Target, a GNAT-family acetyltransferase from Pseudoramibacter alactolyticus: MKGRFEIVEIRMQAGLPPDARTIRQTVFVDEQGFHDEFDALDKTATHLVAYENNQAVGCCRFYRDASGAYHIGRIAVIRTHRGEGFGAQMVMAAEKVLKGRGVPILQLSAQVRVQSFYEKLGYAAKGENYLDEFCEHITMEKTLA

Starting design, a 63-residue minibinder: QNFDRIGDEIWFMVTLKNEDGDEEQYIIILRKDPDDERAFLRALRNLLRRFRNKRYRVEIFPN

Structure prediction before any mutation:
């Protein structure tokens, strides 16, 4: 049975790709009910979109803030493809790119309900939980050395 | 778990020059089928064929 995924393509670009806009609309707005999902960082962030069999299945973005710190966020996988490792692949792809650029630390804001996912990827909580809209979040970070 | 088997995947970056002269980057992850090396080589060959008429370079990620 060929149930394994043999080829994953992750495309990167500055500025929000249409496929990433669609995935984030579906996952964060339609499913989870967030408002103000799209923001000014979408214009300058580097966006990743993961494809399998020419279907966009997930996205994320990373950016450098005013202090010089790097952040990854907006990590989403379409419902039919969850639990198959696409989220981890996109996070690790961003890490490989940023590590190659000499970036020492990558930060993220995780919904607390998925904190364990990032812990398995080597992120550690930093600080206390905080509320963003209706959801608790926690800042997490990983050293990329 | 597949998450713990990074050694079974080959990761490379393909950099293309688009029509405007800007560079576009793709990360491609191939998972080796442990039972069929020839299928893996065919998948790799088919992947590289996608770029045959384009100016591109390929880098393999370490690890």
């Amino acid at each position: 049975m060929k149930g394994r995924f043999e080829i994953v393509e992750i495309r990167m670009q500055a500025g929000l790709p249409p496929d990433a806009r669609t995935i984030r609309q579906t996952v964060f707005v339609d499913e989870q009910g967030f408002h103000d999902e799209f923001d000014a960082l979408d214009k300058t962030a580097t966006h990743l979109v993961a494809y399998e069999n020419n279907q966009a299945v997930g996205c994320c973005r990373f950016y450098r803030d005013a202090s010089g710190a790097y952040h990854i966020g907006r990590i989403a996988v379409i419902r039919t493809h969850r639990g198959e490792g696409f989220g981890a692949q996109m996070v690790m792809a961003a890490e490989k790119v940023l590590k190659g650029r000499g970036v020492p630390i990558l930060q993220l804001s995780a919904q607390v309900r998925v904190q364990s996912f990032y812990e398995k990827l080597g992120y550690a909580a930093k600080g206390e939980n905080y509320l963003d809209e209706f959801c608790e979040h926690i800042t997490m970070e990983k050293t990329l050395a | 778990q597949n998450f713990d088997r990074i050694g079974d995947e080959i990761w490379f970056m393909v950099t293309l020059k688009n029509e405007d002269g800007d560079e576009e980057q793709y990360i491609i992850i191939l998972r080796k089928d442990p039972d069929d090396e020839r299928a893996f080589l065919r998948a790799l060959r088919n992947l590289l064929r996608r770029f045959r008429n384009k100016r591109y370079r390929v880098e393999i990620f370490p690890n």

The site is an exposed strand of the target, running from E6 to M12, and the helical surface beside it. The binder lays its second strand along this edge, with backbone hydrogen bonds from its I27, I29 and R31 to target I10, V8 and E6. On one side of the paired strands, binder W11 lies against target Q89, M92, A93 and K96. On the other, the binder's helix meets target I7 and E9.

All structures and binding effects described here are computed, and none is measured. Each variant is compared with the template, the best design up to that point. Substitutions always refer to the binder.

The first variant combines A43G, R50D and F61Q, and predicted affinity falls. In the template, A43 in the binder's helix touches target I7, R50 forms a salt bridge with target E9, and F61 in the third strand rests against target K96. The variant cannot be placed reliably, so its contacts are unknown. Aspartate would put like charges in place of the salt bridge, glycine tends to weaken helices, and glutamine offers less nonpolar surface. Any of these could contribute.

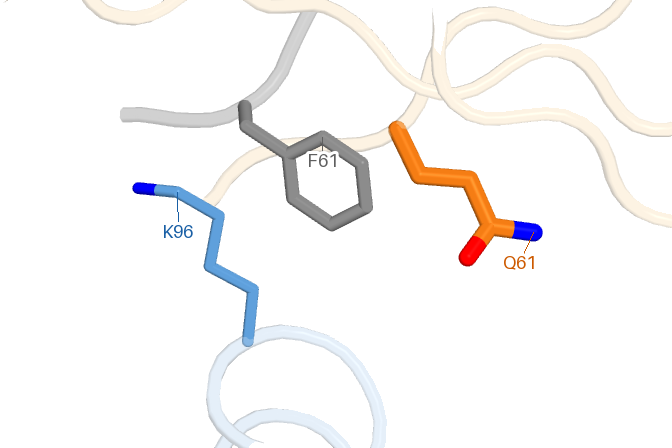
F61Q near target K96, with the variant laid onto the earlier pose; the old side chain is gray, the new one orange and target residues blue. Only one of the repeated predictions is pictured each time, with dashes for its possible hydrogen bonds; a bond that most other predictions lack is treated as absent in the text.

E9I, Y26H and A39E together are predicted to be deleterious. The binder's own E9, in a loop, hydrogen-bonds to target Q89, which an isoleucine side chain cannot do. Binder Y26 lies over target E9 and R11, while A39 has no steady partner. The lost hydrogen bond is a possible cause, but no dependable binding mode emerges to confirm it.

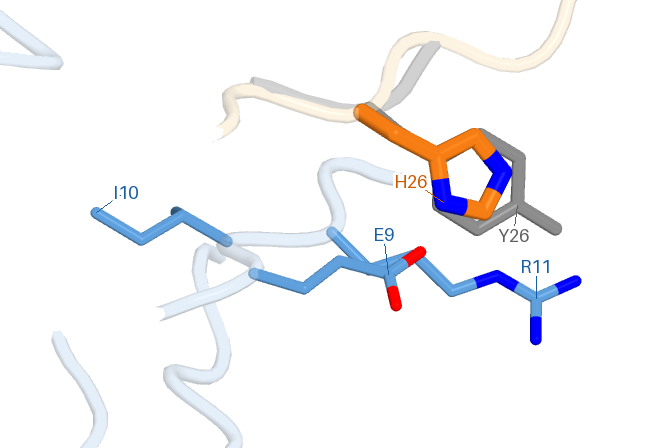
Y26H beside target E9, I10 and R11.

The single substitution F3L is predicted to be neutral. The phenylalanine, in the binder's N-terminal loop, rests against target K120 and L121, whereas leucine only grazes L121. Elsewhere, binder I29 gains contact with target V8, and binder Y26 loses contact with target E9. The aromatic contact at this margin appears dispensable.

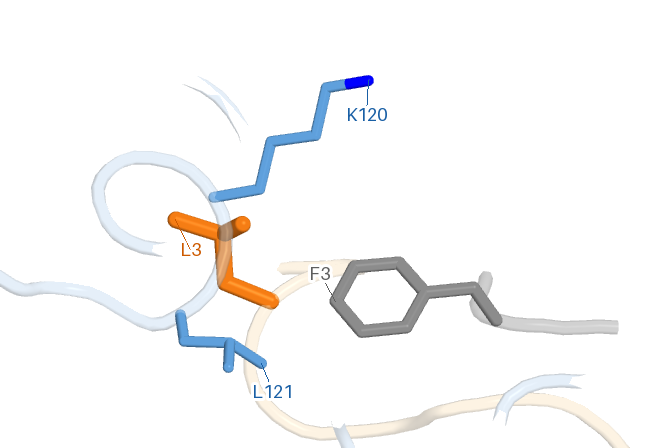
F3L near target K120 and L121, with the old binder laid onto the new pose.

With Y26D, L30V and R31K, all in the pairing strand, predicted affinity holds steady. Binder D26 still touches target R11 but brings a negative charge close to target E9. V30 keeps the leucine's contact with target I7, which binder L47 now also reaches. K31 retains the backbone hydrogen bond to target E6. The strand seems to accept these side chains with its pairing preserved, although small gains and losses could be cancelling.

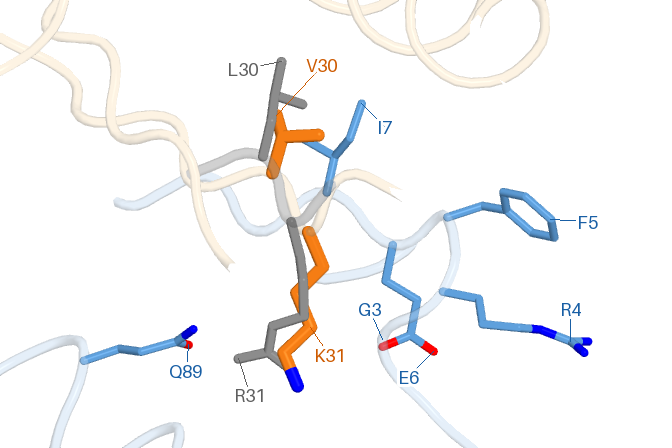
R31K and L30V along target G3 to I7, with target Q89 also drawn.

Q1S leaves predicted affinity essentially unchanged. Neither glutamine nor serine makes a steady contact from the binder's N-terminus. Binder I29 again picks up target V8, with no evident benefit.

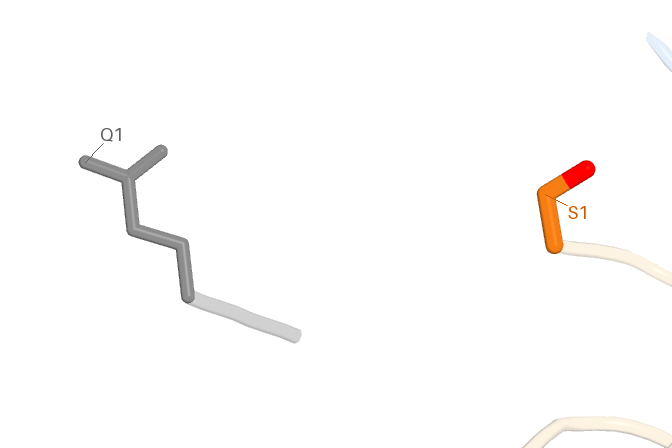
Q1S, with the old binder laid onto the new pose and no target residue close enough to draw.

Predicted affinity falls for the combination of E9I, W11E and R31K, and its placement is uncertain. The substitutions remove the side chain that hydrogen-bonds to target Q89 and replace the broad tryptophan ring on the target helix with a charged group. Glutamate would be a poor cover for the nonpolar surface of target M92 and A93. R31K has already appeared in a neutral variant, so suspicion rests on the other two without separating them.

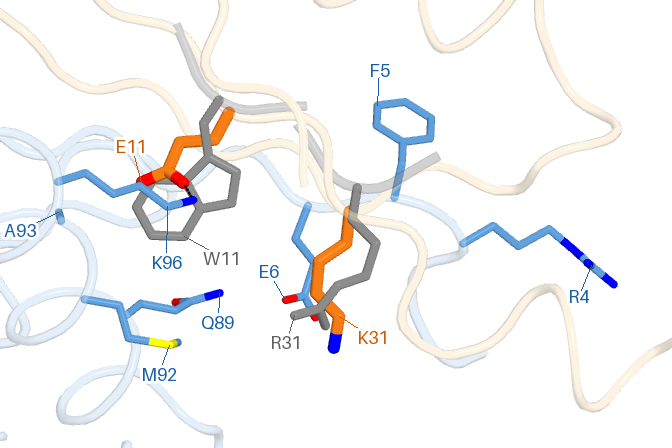
R31K and W11E, with target R4, F5, E6, Q89, M92, A93 and K96.

I27F on its own is predicted to be neutral. The isoleucine pairs through its backbone with target I10 and touches target A93. Phenylalanine keeps both interactions and extends to target K96 and V97. Binder D4 also gains a salt bridge with target K96, and binder I29 reaches target I10. There is evidently room for a ring, but the added contacts bring no clear gain, and the template keeps I27.

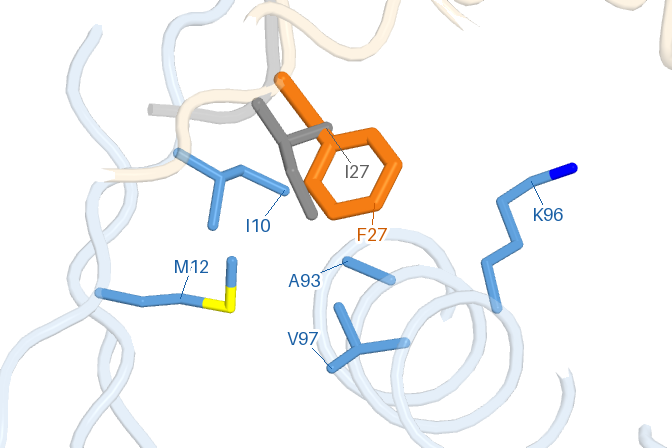
I27F among target I10, M12, A93, K96 and V97.

For E23N, predicted affinity stays about the same. This second-strand position has no steady target contact as either glutamate or asparagine. Binder I6 loses its contact with target M92, apparently at little cost.

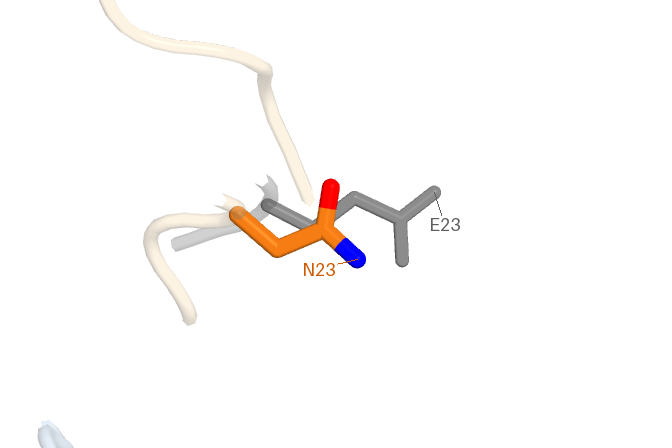
E23N, with no target residue close enough to draw.

F3M, Y26L and I27E together are predicted to be strongly deleterious, and the model finds no trustworthy arrangement for the complex. Positions 3 and 26 have both changed in neutral variants, though to other residues. Position 27 faces a largely nonpolar surface around target A93, where glutamate would have to shed water from its charge. That makes I27E the likeliest cause, by inference only.

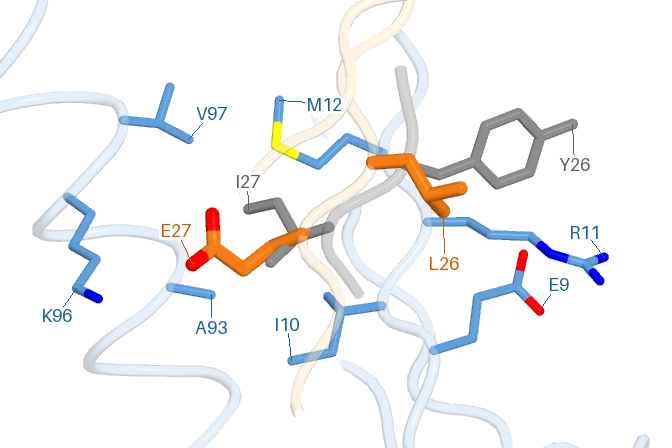
I27E and Y26L, with target E9 to M12, A93, K96 and V97.

When W11D, M13V and R31F are combined, predicted affinity falls sharply. In the template, W11 spans the target helix from Q89 to K96, M13 brushes target V97, and R31 pairs with target E6. The new contacts cannot be read with confidence. A short, charged aspartate could cover little of the tryptophan's footprint, which again points toward position 11, but the other substitutions may share the blame.

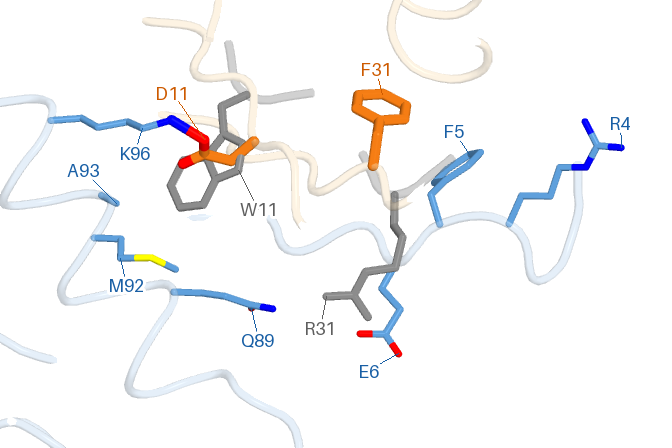
W11D and R31F, with target R4, F5, E6, Q89, M92, A93 and K96.

The next variant carries Y26H, I27F and I29T and is predicted to be deleterious, with no well-defined pose. Binder I29 normally pairs with target V8 and leans against target Q89. Threonine keeps the branched shape that suits a strand but is smaller and more polar. Since I27F alone is neutral, the loss probably involves I29T, Y26H or their combination with the ring.

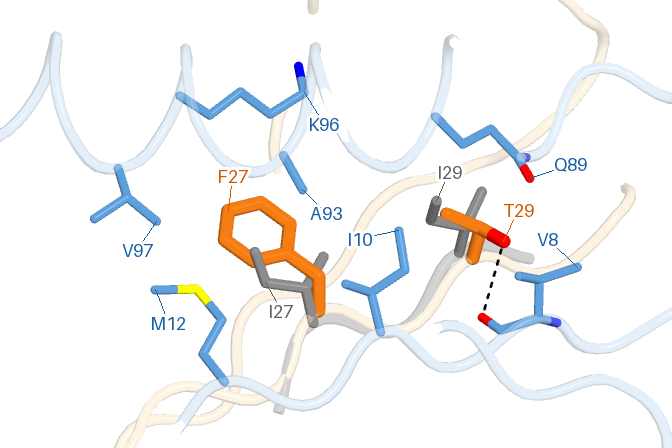
I27F and I29T, with target V8, I10, M12, Q89, A93, K96 and V97.

Q25F, I27M and R31D lower predicted affinity. The template's Q25 only skims target I10, R11 and M12, while its I27 and R31 take part in strand pairing. Aspartate favors strands poorly and would sit near the like charge of target E6. Phenylalanine and methionine might also fit badly side by side. With the variant's position unresolved, these remain possibilities.

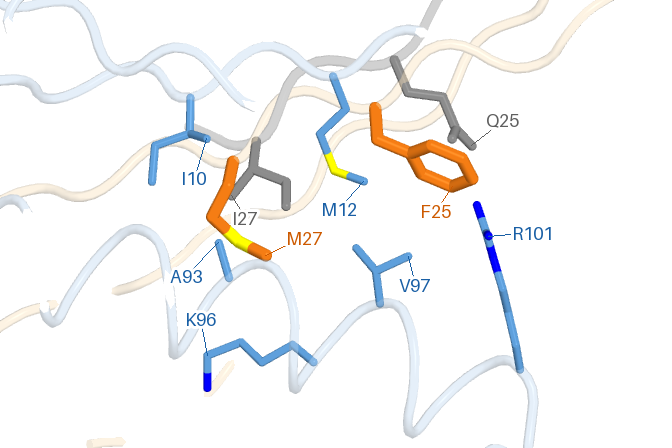
I27M and Q25F near target I10, M12, A93, K96, V97 and R101.

K32Q is predicted to be neutral. The lysine, in the loop after the pairing strand, makes marginal contact with target R4, and glutamine makes no steady contact. The positive charge appears to matter little.

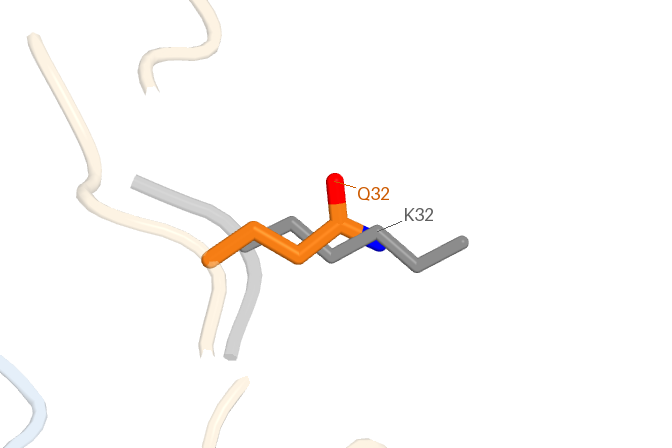
K32Q, with no target residue close enough to draw.

Predicted affinity hardly moves with I28V, K32R and P34A. Shortening binder I28 trades its contact with target E9 for glancing ones with target I7 and V8. R32 settles against target F5, and position 34 has no steady partner before or after. The changes may be individually minor or may offset one another. The starting design is still the template.

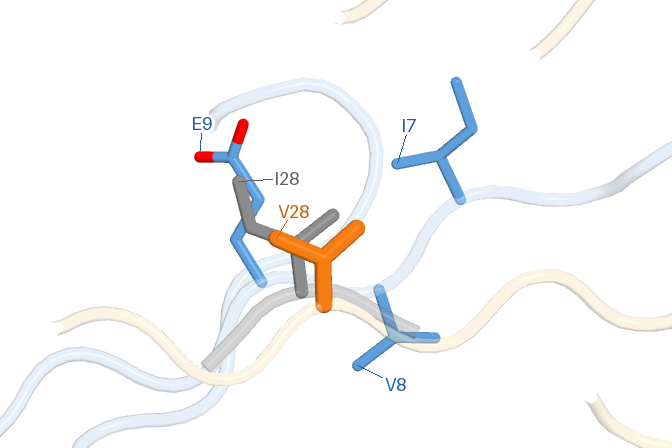
I28V opposite target I7, V8 and E9.

With Q25I, I27F and K32A, predicted affinity rises markedly. The binder shifts its pose, and where Q25 only skimmed the target, I25 forms a backbone hydrogen bond with target M12 and nestles against target M12 and V97. F27 keeps its pairing with target I10, and its ring contacts target I10, A93, K96 and V97. A32 only grazes target F5. Elsewhere, binder E23 gains a salt bridge with target R101, binder I29 reaches target I10, and binder Y26 loses contact with target E9.

Isoleucine favors strands, so it plausibly extends the pairing while forming a continuous nonpolar patch with F27. The earlier neutral results for I27F and K32Q suggest a role for Q25I, but it is never tested alone, and the gain belongs to the combination. This variant becomes the template, carrying all three substitutions forward.

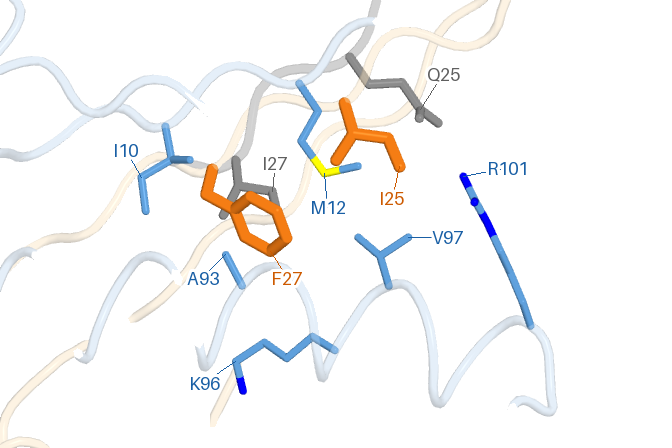
I27F and Q25I among target I10, M12, A93, K96, V97 and R101.

On the new template, W11T is predicted to be strongly deleterious. Tryptophan contacts target Q89, M92, A93 and K96, whereas threonine makes no steady contact at all. Binder I29 also loses target I10, and a new contact between binder A43 and target F5 does not compensate. This substitution isolates position 11. Threonine is uncharged and suits strands, so the likely cause is loss of the large ring, an explanation that also fits the variants containing W11E and W11D.

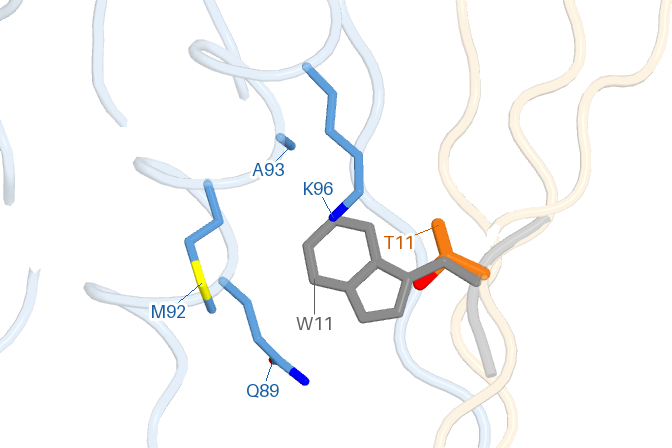
W11T facing target Q89, M92, A93 and K96.

E24D raises predicted affinity. Neither acidic residue makes a steady target contact from this second-strand position, and the salt bridge between binder E23 and target R101 disappears. The contacts do not explain the gain. The substitution is kept.

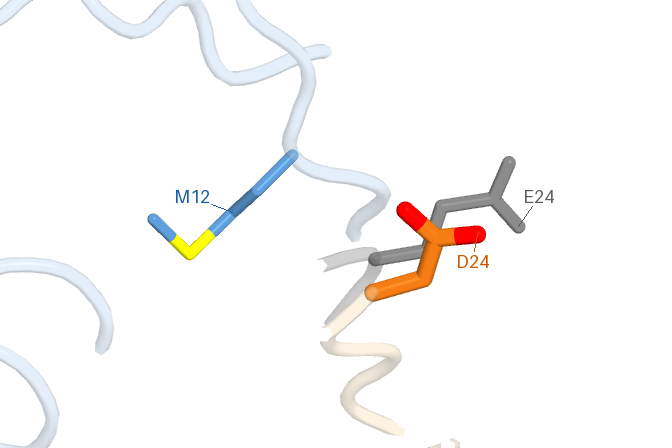
E24D near target M12.

The best design overall therefore carries E24D, Q25I, I27F and K32A. Its interface is modelled with confidence, and its predicted affinity is far above that of the starting design.

Final sequence: QNFDRIGDEIWFMVTLKNEDGDEDIYFIILRADPDDERAFLRALRNLLRRFRNKRYRVEIFPN

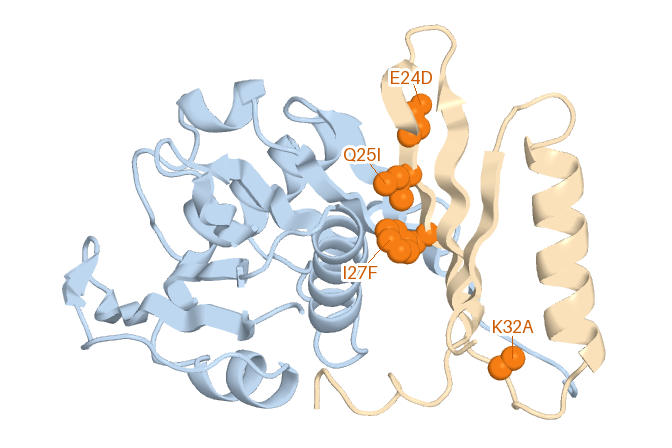
The whole final complex, with the target pale blue, the binder pale orange and the side chains that differ from the start as orange spheres.

For this target, the predictions favor a binder strand paired along the whole exposed edge, with binder positions 25, 27, 29 and 31 hydrogen-bonded through the backbone to target M12, I10, V8 and E6. The side chains facing the target helix are best kept nonpolar: isoleucine at 25 against target M12 and V97, phenylalanine at 27 between target I10 and the helix, and isoleucine at 29 against target V8, I10 and Q89. The first two are supported only as part of a combination. The clearest single preference is tryptophan at binder position 11, covering target Q89, M92, A93 and K96.

Around this core, the favored design keeps binder E9 hydrogen-bonded to target Q89, binder R31 and R50 in salt bridges with target E6 and E9, and binder F61 against target K96, though their separate contributions are untested. Aspartate is preferred to glutamate at binder position 24 for no visible reason, while positions 1, 3, 23 and 32 tolerate the single substitutions tried. The predictions argue most directly against shrinking W11. Less directly, they disfavor acidic residues at binder positions 11, 27, 31 and 50, and a polar residue at 29.